Client: The site centres on a loop lysine, flanked by aromatic and acidic side chains from the antibody. The target is a bacterial alkylphosphonate uptake protein: METKDCNGNILQAGDTVQPIKDLAVKGSSQVFKKGEAIKKIRLTDDPELVEIKGVYLRTEFLKKRK

The starting binder is an Fv, numbered sequentially along each chain: VH: QVQLVQSGAEVKKPGASVKVSCKASGYTFTRSTIHWVRQAPGQGLEWMGYIYIRTGDTKYAQNFQDRVTMTRDTSISTAYMELSRLRSDDTAVYYCARYSAVANDLNDKWYWGQGTTVTVSS VL: DIVMSQSPSSLSASVGDRVTITCKSSQSLLSSSSGINFLAWYQQKPGKSPKLLIYWASTLESGVPDRFSGSGSGTDFTLTISSLQPEDFATYYCQQEYNGNTFGQGTKLEIK

Co-folded model of the target and the binder:
Amino acid sequence: METKDCNGNILQAGDTVQPIKDLAVKGSSQVFKKGEAIKKIRLTDDPELVEIKGVYLRTEFLKKRK
Amino acid sequence: QVQLVQSGAEVKKPGASVKVSCKASGYTFTRSTIHWVRQAPGQGLEWMGYIYIRTGDTKYAQNFQDRVTMTRDTSISTAYMELSRLRSDDTAVYYCARYSAVANDLNDKWYWGQGTTVTVSS
Amino acid sequence: DIVMSQSPSSLSASVGDRVTITCKSSQSLLSSSSGINFLAWYQQKPGKSPKLLIYWASTLESGVPDRFSGSGSGTDFTLTISSLQPEDFATYYCQQEYNGNTFGQGTKLEIK
């Protein structure tokens, strides 16, 4: 069960990703802007989700950064 | 189906503490935030704070910062709100509310518990 | 904390009326980076928990009738009910979600 970004690249804990579109959570003002570096991701038990600071991001909207 | 069931009514004396529970079912508990909101008799809604369930990180409203503690136990899918040094004006119905912590989860519905009446009287 | 002020505090209306309720915040709720206004509207009936109607100022929550609409930006926001129904008699709250989640004091909508 491998966690993969929107292009099929394998994601690991601690990787840096960037959103391919703006990502926002209802009830909160937190927004991850398109292209923003999101560092130190955590993996979850769902290969379609990664987590950062309690917010879950769908890997289909994420691109791995070097 | 998503459900939030809160603990039963409480009667307390001034100076005591109260701890209200909120048991969640029908969704992945760790992928949520739980907000606590109270409503005094005949008054409006007053937001108290929230907790990110996976991390335990909290944000409290300024007026409650020194008296409220929000926690959770993920093993039993339950959130807690404890309010200390109770006063008579803390008499209210206390609600928990669940919001999704998944970004762009626009089809998810927001759910409220049934409320817990806390009465503070001498 | 951001202070939310609603107007009016109460109003009476008849079934079929168009009703507007306004909400003003002490600070802008518009995120310049996202373009989102972090303002929500709730409906509450006596003895019931609140129900979300609108989030991000103008986005209708799933299952909410389209006679409800939200508008406004920055510090000034409006909830509109285009044709009032019997089940719409309730208290309405705005809530900012920009920094914390404070509520307005409420607007009680009563049958005339």

Consultant: None of these binders has been made or assayed, so every structure and outcome is a prediction. That lysine is target Lys26. Nearby, CDR-H3 pairs backbone to backbone with a target strand at Tyr56. Each variant is compared with the reference, the best design so far.

Client: VL Glu61 forms a salt bridge with target Lys26. What does E61R do?

Consultant: The modelled interface holds level. Arginine finds no lasting contact, and VH Asp108 loses its hydrogen bond to the lysine, so these links seem dispensable.

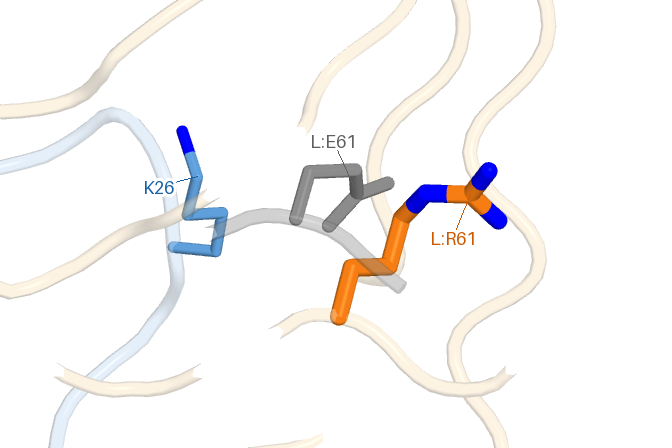
VL E61R beside target Lys26, with the old side chain gray, the new one orange and the target blue. Only one of the repeated predictions is pictured each time, with dashes for its possible hydrogen bonds; the text counts only contacts that most of the models share.

Client: And VH A101W, where alanine shares a backbone hydrogen bond with target Tyr56?

Consultant: It is strongly disfavored by the calculation. No reliable binding pose emerges, probably because an indole cannot fit where the backbones meet.

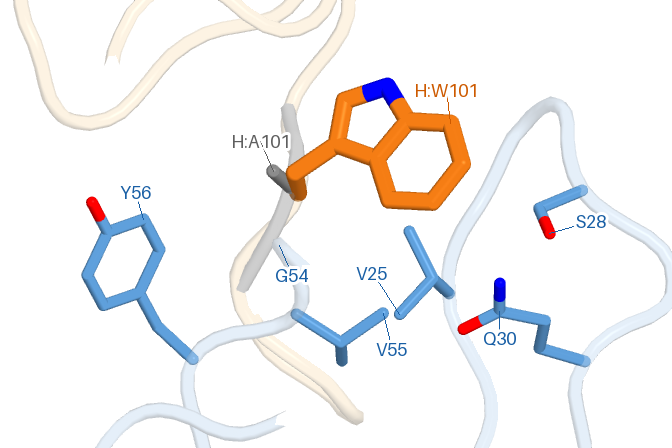
VH A101W with target Val25, Gly54, Val55 and Tyr56.

Client: VL Glu97 rests against target Gly27 and pairs with the Ser29 backbone. What about E97R?

Consultant: Predicted binding hardly changes. Arginine still touches Gly27 and hydrogen-bonds to the target backbone at Lys26, perhaps offsetting the bond VL Asn101 loses to Gly27.

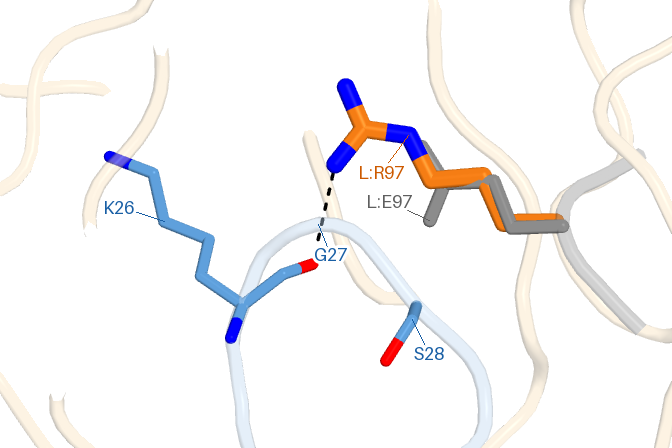
VL E97R with target Lys26, Gly27 and Ser28.

Client: VL Ser31 has no steady partner on the target. How does S31D fare?

Consultant: The modelled interface improves, and this becomes the reference. Aspartate only grazes target Val31. VH Leu106 gains a backbone hydrogen bond to target Lys26, while VH Asn104 loses its bond to target Asp22. These contacts do not clearly explain the gain.

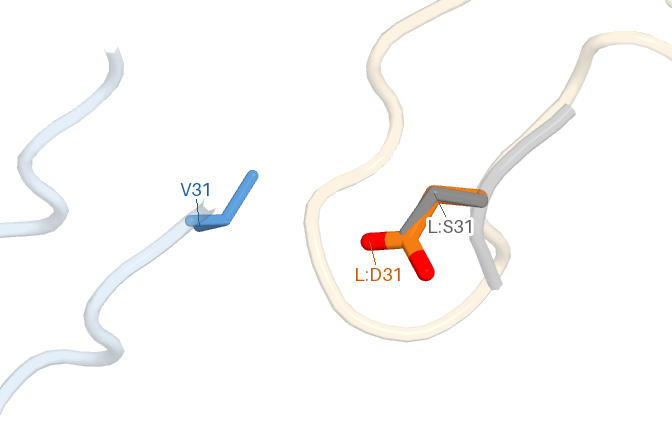
VL S31D near target Val31.

Client: VH Ala103 touches target Leu23 and bonds to the Tyr56 backbone. What happens with A103P?

Consultant: The modelled interface deteriorates sharply. Proline reaches target Leu23, Ala24, Val25, Val55 and Leu57, but it has no amide hydrogen and the Tyr56 bond disappears. So does the bond from VH Leu106 to target Lys26. Here the losses may outweigh the packing.

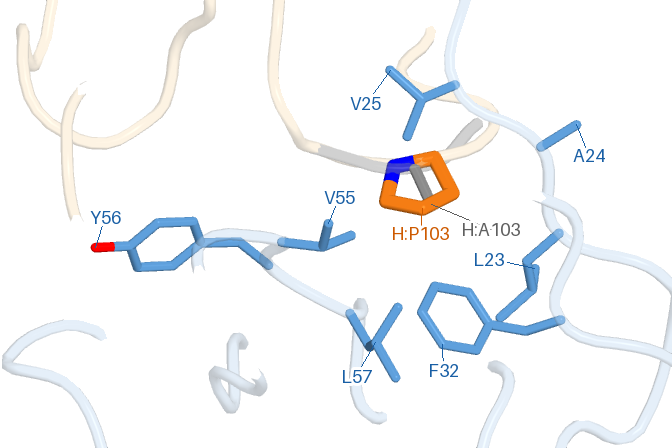
VH A103P among target Leu23, Ala24, Val25, Val55, Tyr56 and Leu57.

Client: What about VH A101V, at the other alanine paired with target Tyr56?

Consultant: It is a poorer predicted binder. Valine keeps the backbone bond and leans on Tyr56, but VH Thr55 loses target Lys53. The branched side chain may nudge the surfaces apart.

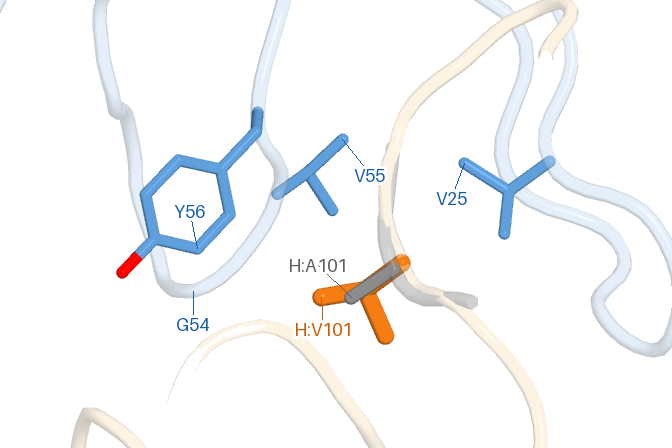
VH A101V with target Val25, Gly54, Val55 and Tyr56.

Client: And VH A101Y, at that same backbone pairing?

Consultant: The modelled interaction gets much weaker, with no trustworthy pose. Valine hurts and both aromatics hurt more, which suggests room for only a small side chain.

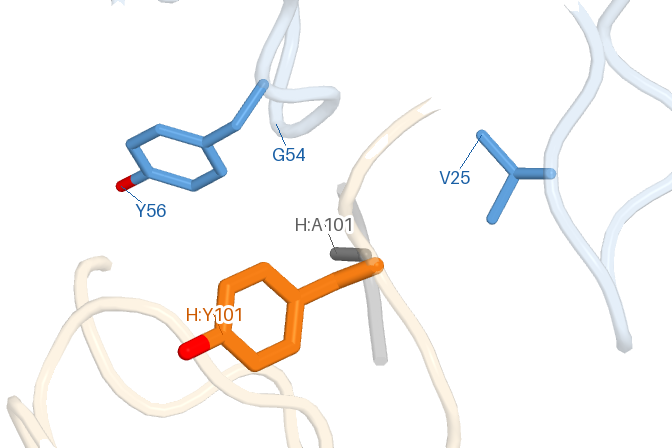
VH A101Y with target Val25, Gly54 and Tyr56.

Client: VH Trp110 touches target Lys26 and Gly27 in the starting design but has no steady contact in the reference. What does W110V do?

Consultant: It is favored by the calculation and joins VL S31D in the reference. Valine just brushes Lys26, but packing appears between VH His35 and target Gly27, VH Ala103 and target Ala24, and VH Asp108 and target Lys26. VH Asn104 and Leu106 give up some contacts. Removing the bulky ring plausibly lets CDR-H3 settle differently against the target loop.

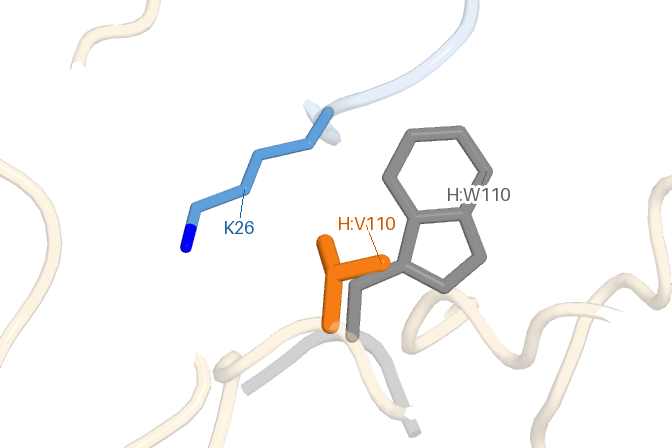
VH W110V near target Lys26.

Client: VH Tyr99 lies against target Lys26 and Gly27. How about Y99F?

Consultant: The calculation has no real preference. Phenylalanine keeps both contacts, so the ring appears to matter more than the hydroxyl.

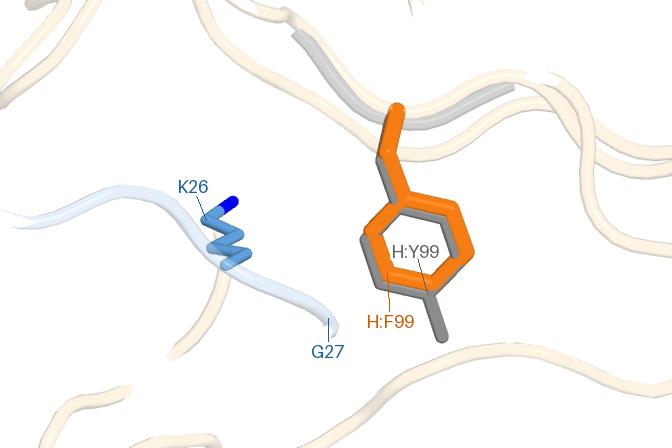
VH Y99F with target Lys26 and Gly27.

Client: VH Asn104 now only skims target Lys21 through Ala24, Arg58 and Phe61. What comes of N104D?

Consultant: It is a comparable predicted binder. Aspartate forms a salt bridge with target Lys21, touches Leu23 and makes backbone hydrogen bonds with Ala24 and Arg58. The cost of stripping water from a charge may cancel these gains.

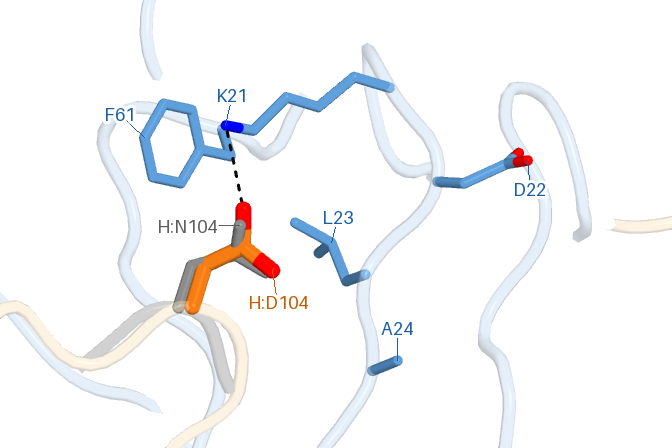
VH N104D with target Lys21, Asp22, Leu23, Ala24 and Phe61.

Client: In the current reference, VH Ala103 touches target Leu23 and Ala24 and bonds to Tyr56. What does A103P do here?

Consultant: The modelled interaction gets stronger, and proline is carried forward. It again trades the backbone bond for the hydrophobic patch of target Leu23, Ala24, Val25, Val55 and Leu57. VH Arg54 also gains target Gly54, and VH Asn104 gains target Phe61. Only VH W110V separates this from the earlier proline variant, so the effect depends on that background. Perhaps the resettled loop accommodates a rigid ring, and it no longer has the VH Leu106 bond to lose.

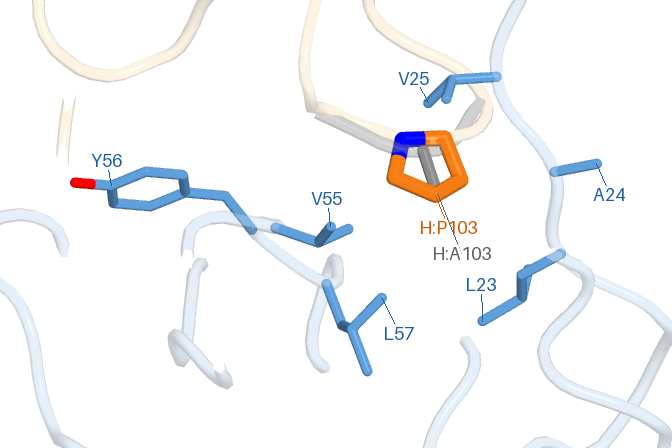
VH A103P with target Leu23, Ala24, Val25, Val55, Tyr56 and Leu57.

Client: VL Trp56 covers target Ala24 and Val25. What about W56L?

Consultant: Predicted binding stays about level. Leucine scarcely reaches Ala24, and some contacts elsewhere lapse. New ones may compensate, including VH Tyr50 against target Ser28 and a hydrogen bond from VH Tyr52 to target Gln30.

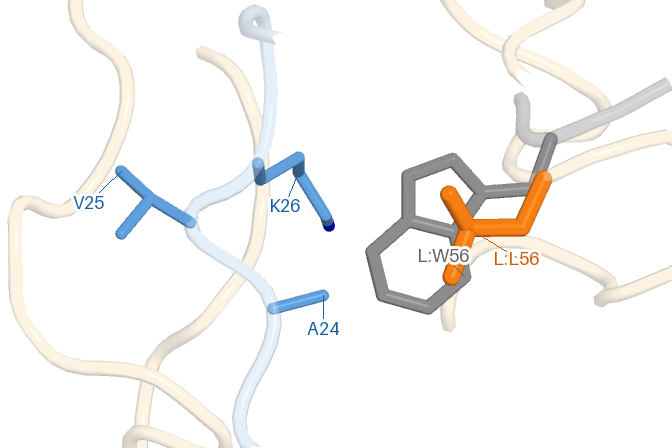
VL W56L with target Ala24, Val25 and Lys26.

Client: VH Pro103 sits in the target's hydrophobic patch. How does P103N compare?

Consultant: The modelled interface deteriorates. Asparagine restores the backbone bond to target Tyr56 and bonds to the Arg58 backbone, yet within the patch it keeps only Leu23 and Leu57. In this background, nonpolar coverage seems worth more than hydrogen bonds.

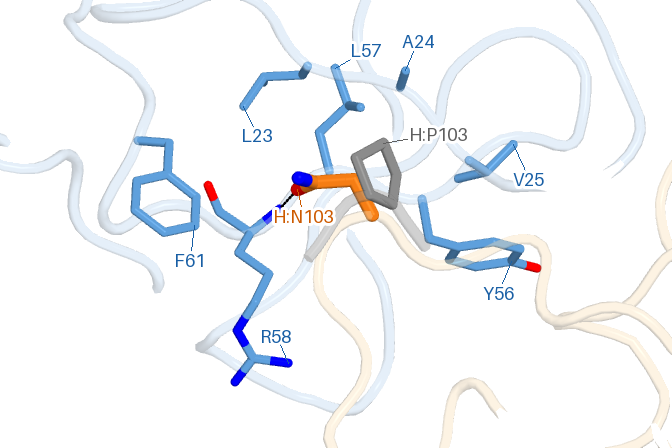
VH P103N with target Leu23, Tyr56, Leu57 and Arg58.

Client: What if VL E61D shortens the acid that pairs with target Lys26?

Consultant: The calculation is indifferent. Aspartate keeps the salt bridge, VL Leu52 gains contact with the lysine, and VL Trp56 loses target Val25. Since arginine is tolerated too, this position looks permissive.

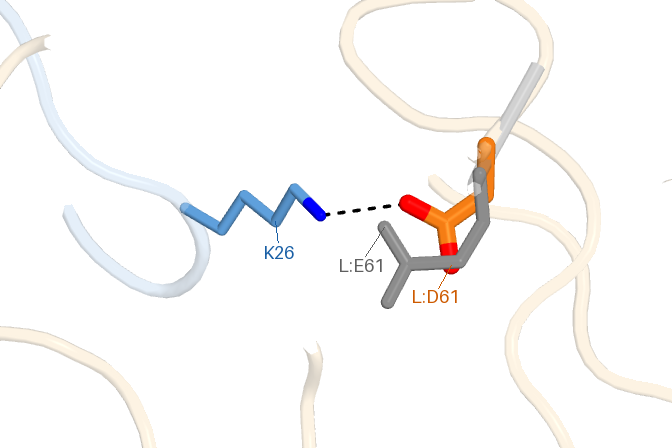
VL E61D beside target Lys26.

Client: VH Thr30 makes only glancing contact with target Tyr56. And T30I?

Consultant: The modelled interaction is essentially unchanged. Isoleucine packs against the tyrosine while VH Arg54 loses target Gly54, possibly an even trade.

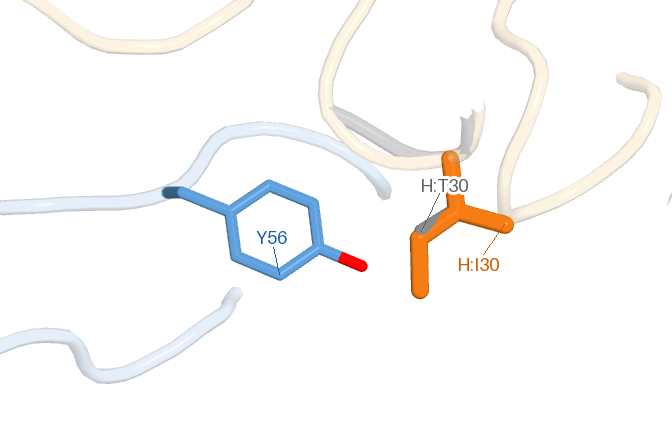
VH T30I beside target Tyr56.

Client: VL Tyr98 hydrogen-bonds through its backbone to target Ser29. What does Y98H do?

Consultant: It is neither favored nor disfavored by the calculation. Histidine keeps the bond, as one might expect of a backbone contact, though VL Ser33 slips off target Lys33.

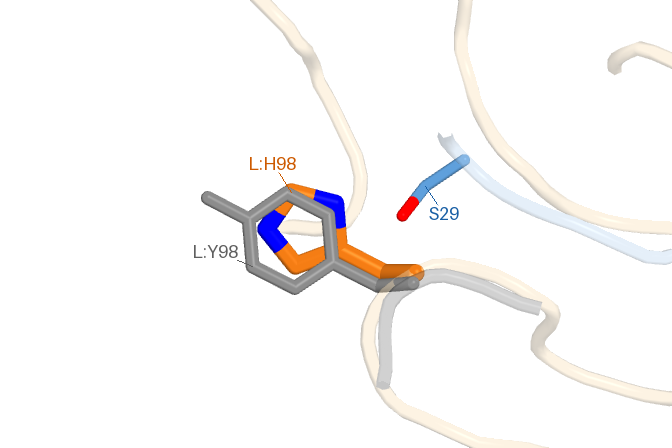
VL Y98H beside target Ser29.

Client: VL Asp31 grazes target Val31. How about D31L?

Consultant: Predicted binding is much the same. Leucine rests more fully on Val31. Since it matches aspartate, the advantage over serine probably does not require a negative charge.

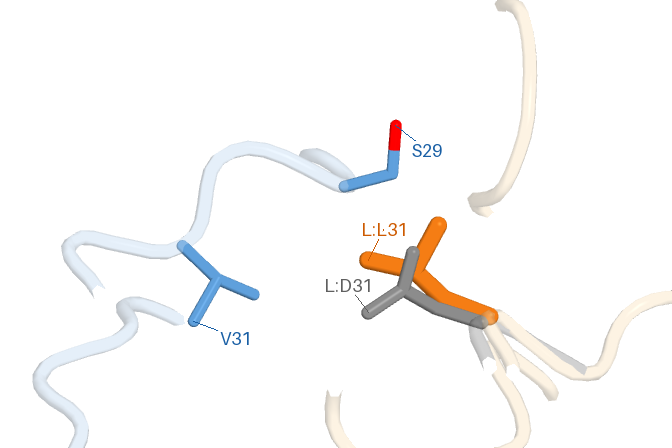
VL D31L with target Ser29 and Val31.

Client: Which design ranks highest overall?

Consultant: The one with VL S31D + VH W110V + VH A103P, a far better predicted binder than the start: VH: QVQLVQSGAEVKKPGASVKVSCKASGYTFTRSTIHWVRQAPGQGLEWMGYIYIRTGDTKYAQNFQDRVTMTRDTSISTAYMELSRLRSDDTAVYYCARYSAVPNDLNDKVYWGQGTTVTVSS VL: DIVMSQSPSSLSASVGDRVTITCKSSQSLLDSSSGINFLAWYQQKPGKSPKLLIYWASTLESGVPDRFSGSGSGTDFTLTISSLQPEDFATYYCQQEYNGNTFGQGTKLEIK

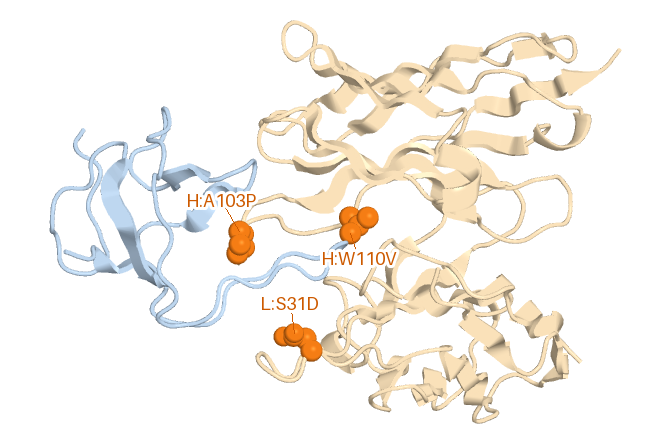
The whole complex, with the target pale blue, the binder pale orange and the side chains that differ from the start as orange spheres.

Client: So what does this target want from a binder?

Consultant: The predictions favor a CDR-H3 lying close along the target's Tyr56 strand, with a small alanine at VH 101, VH Val102 against target Tyr56 and Arg58, and a proline at VH 103 filling the hydrophobic patch. That proline is favored with valine at VH 110 and strongly disfavored with tryptophan there.

In the model, the target loop from Lys26 to Ser29 is held by the rings of VH Tyr99, VL Phe38 and VL Tyr55, the charge of VH Asp108, and hydrogen bonds from CDR-L3. VH Arg31 pairs with target Asp45 and Asp46, and VH Arg54 with target Glu51, though no variant probes either arginine. At VL 31, the predictions favor aspartate over serine, and leucine does about as well.

Avoid bulk at VH 101 and a polar asparagine in place of the proline. Expect little from adding a salt bridge at VH 104 or changing the charge at VL 61 or VL 97, since the calculation appears to respond more to the fit of CDR-H3.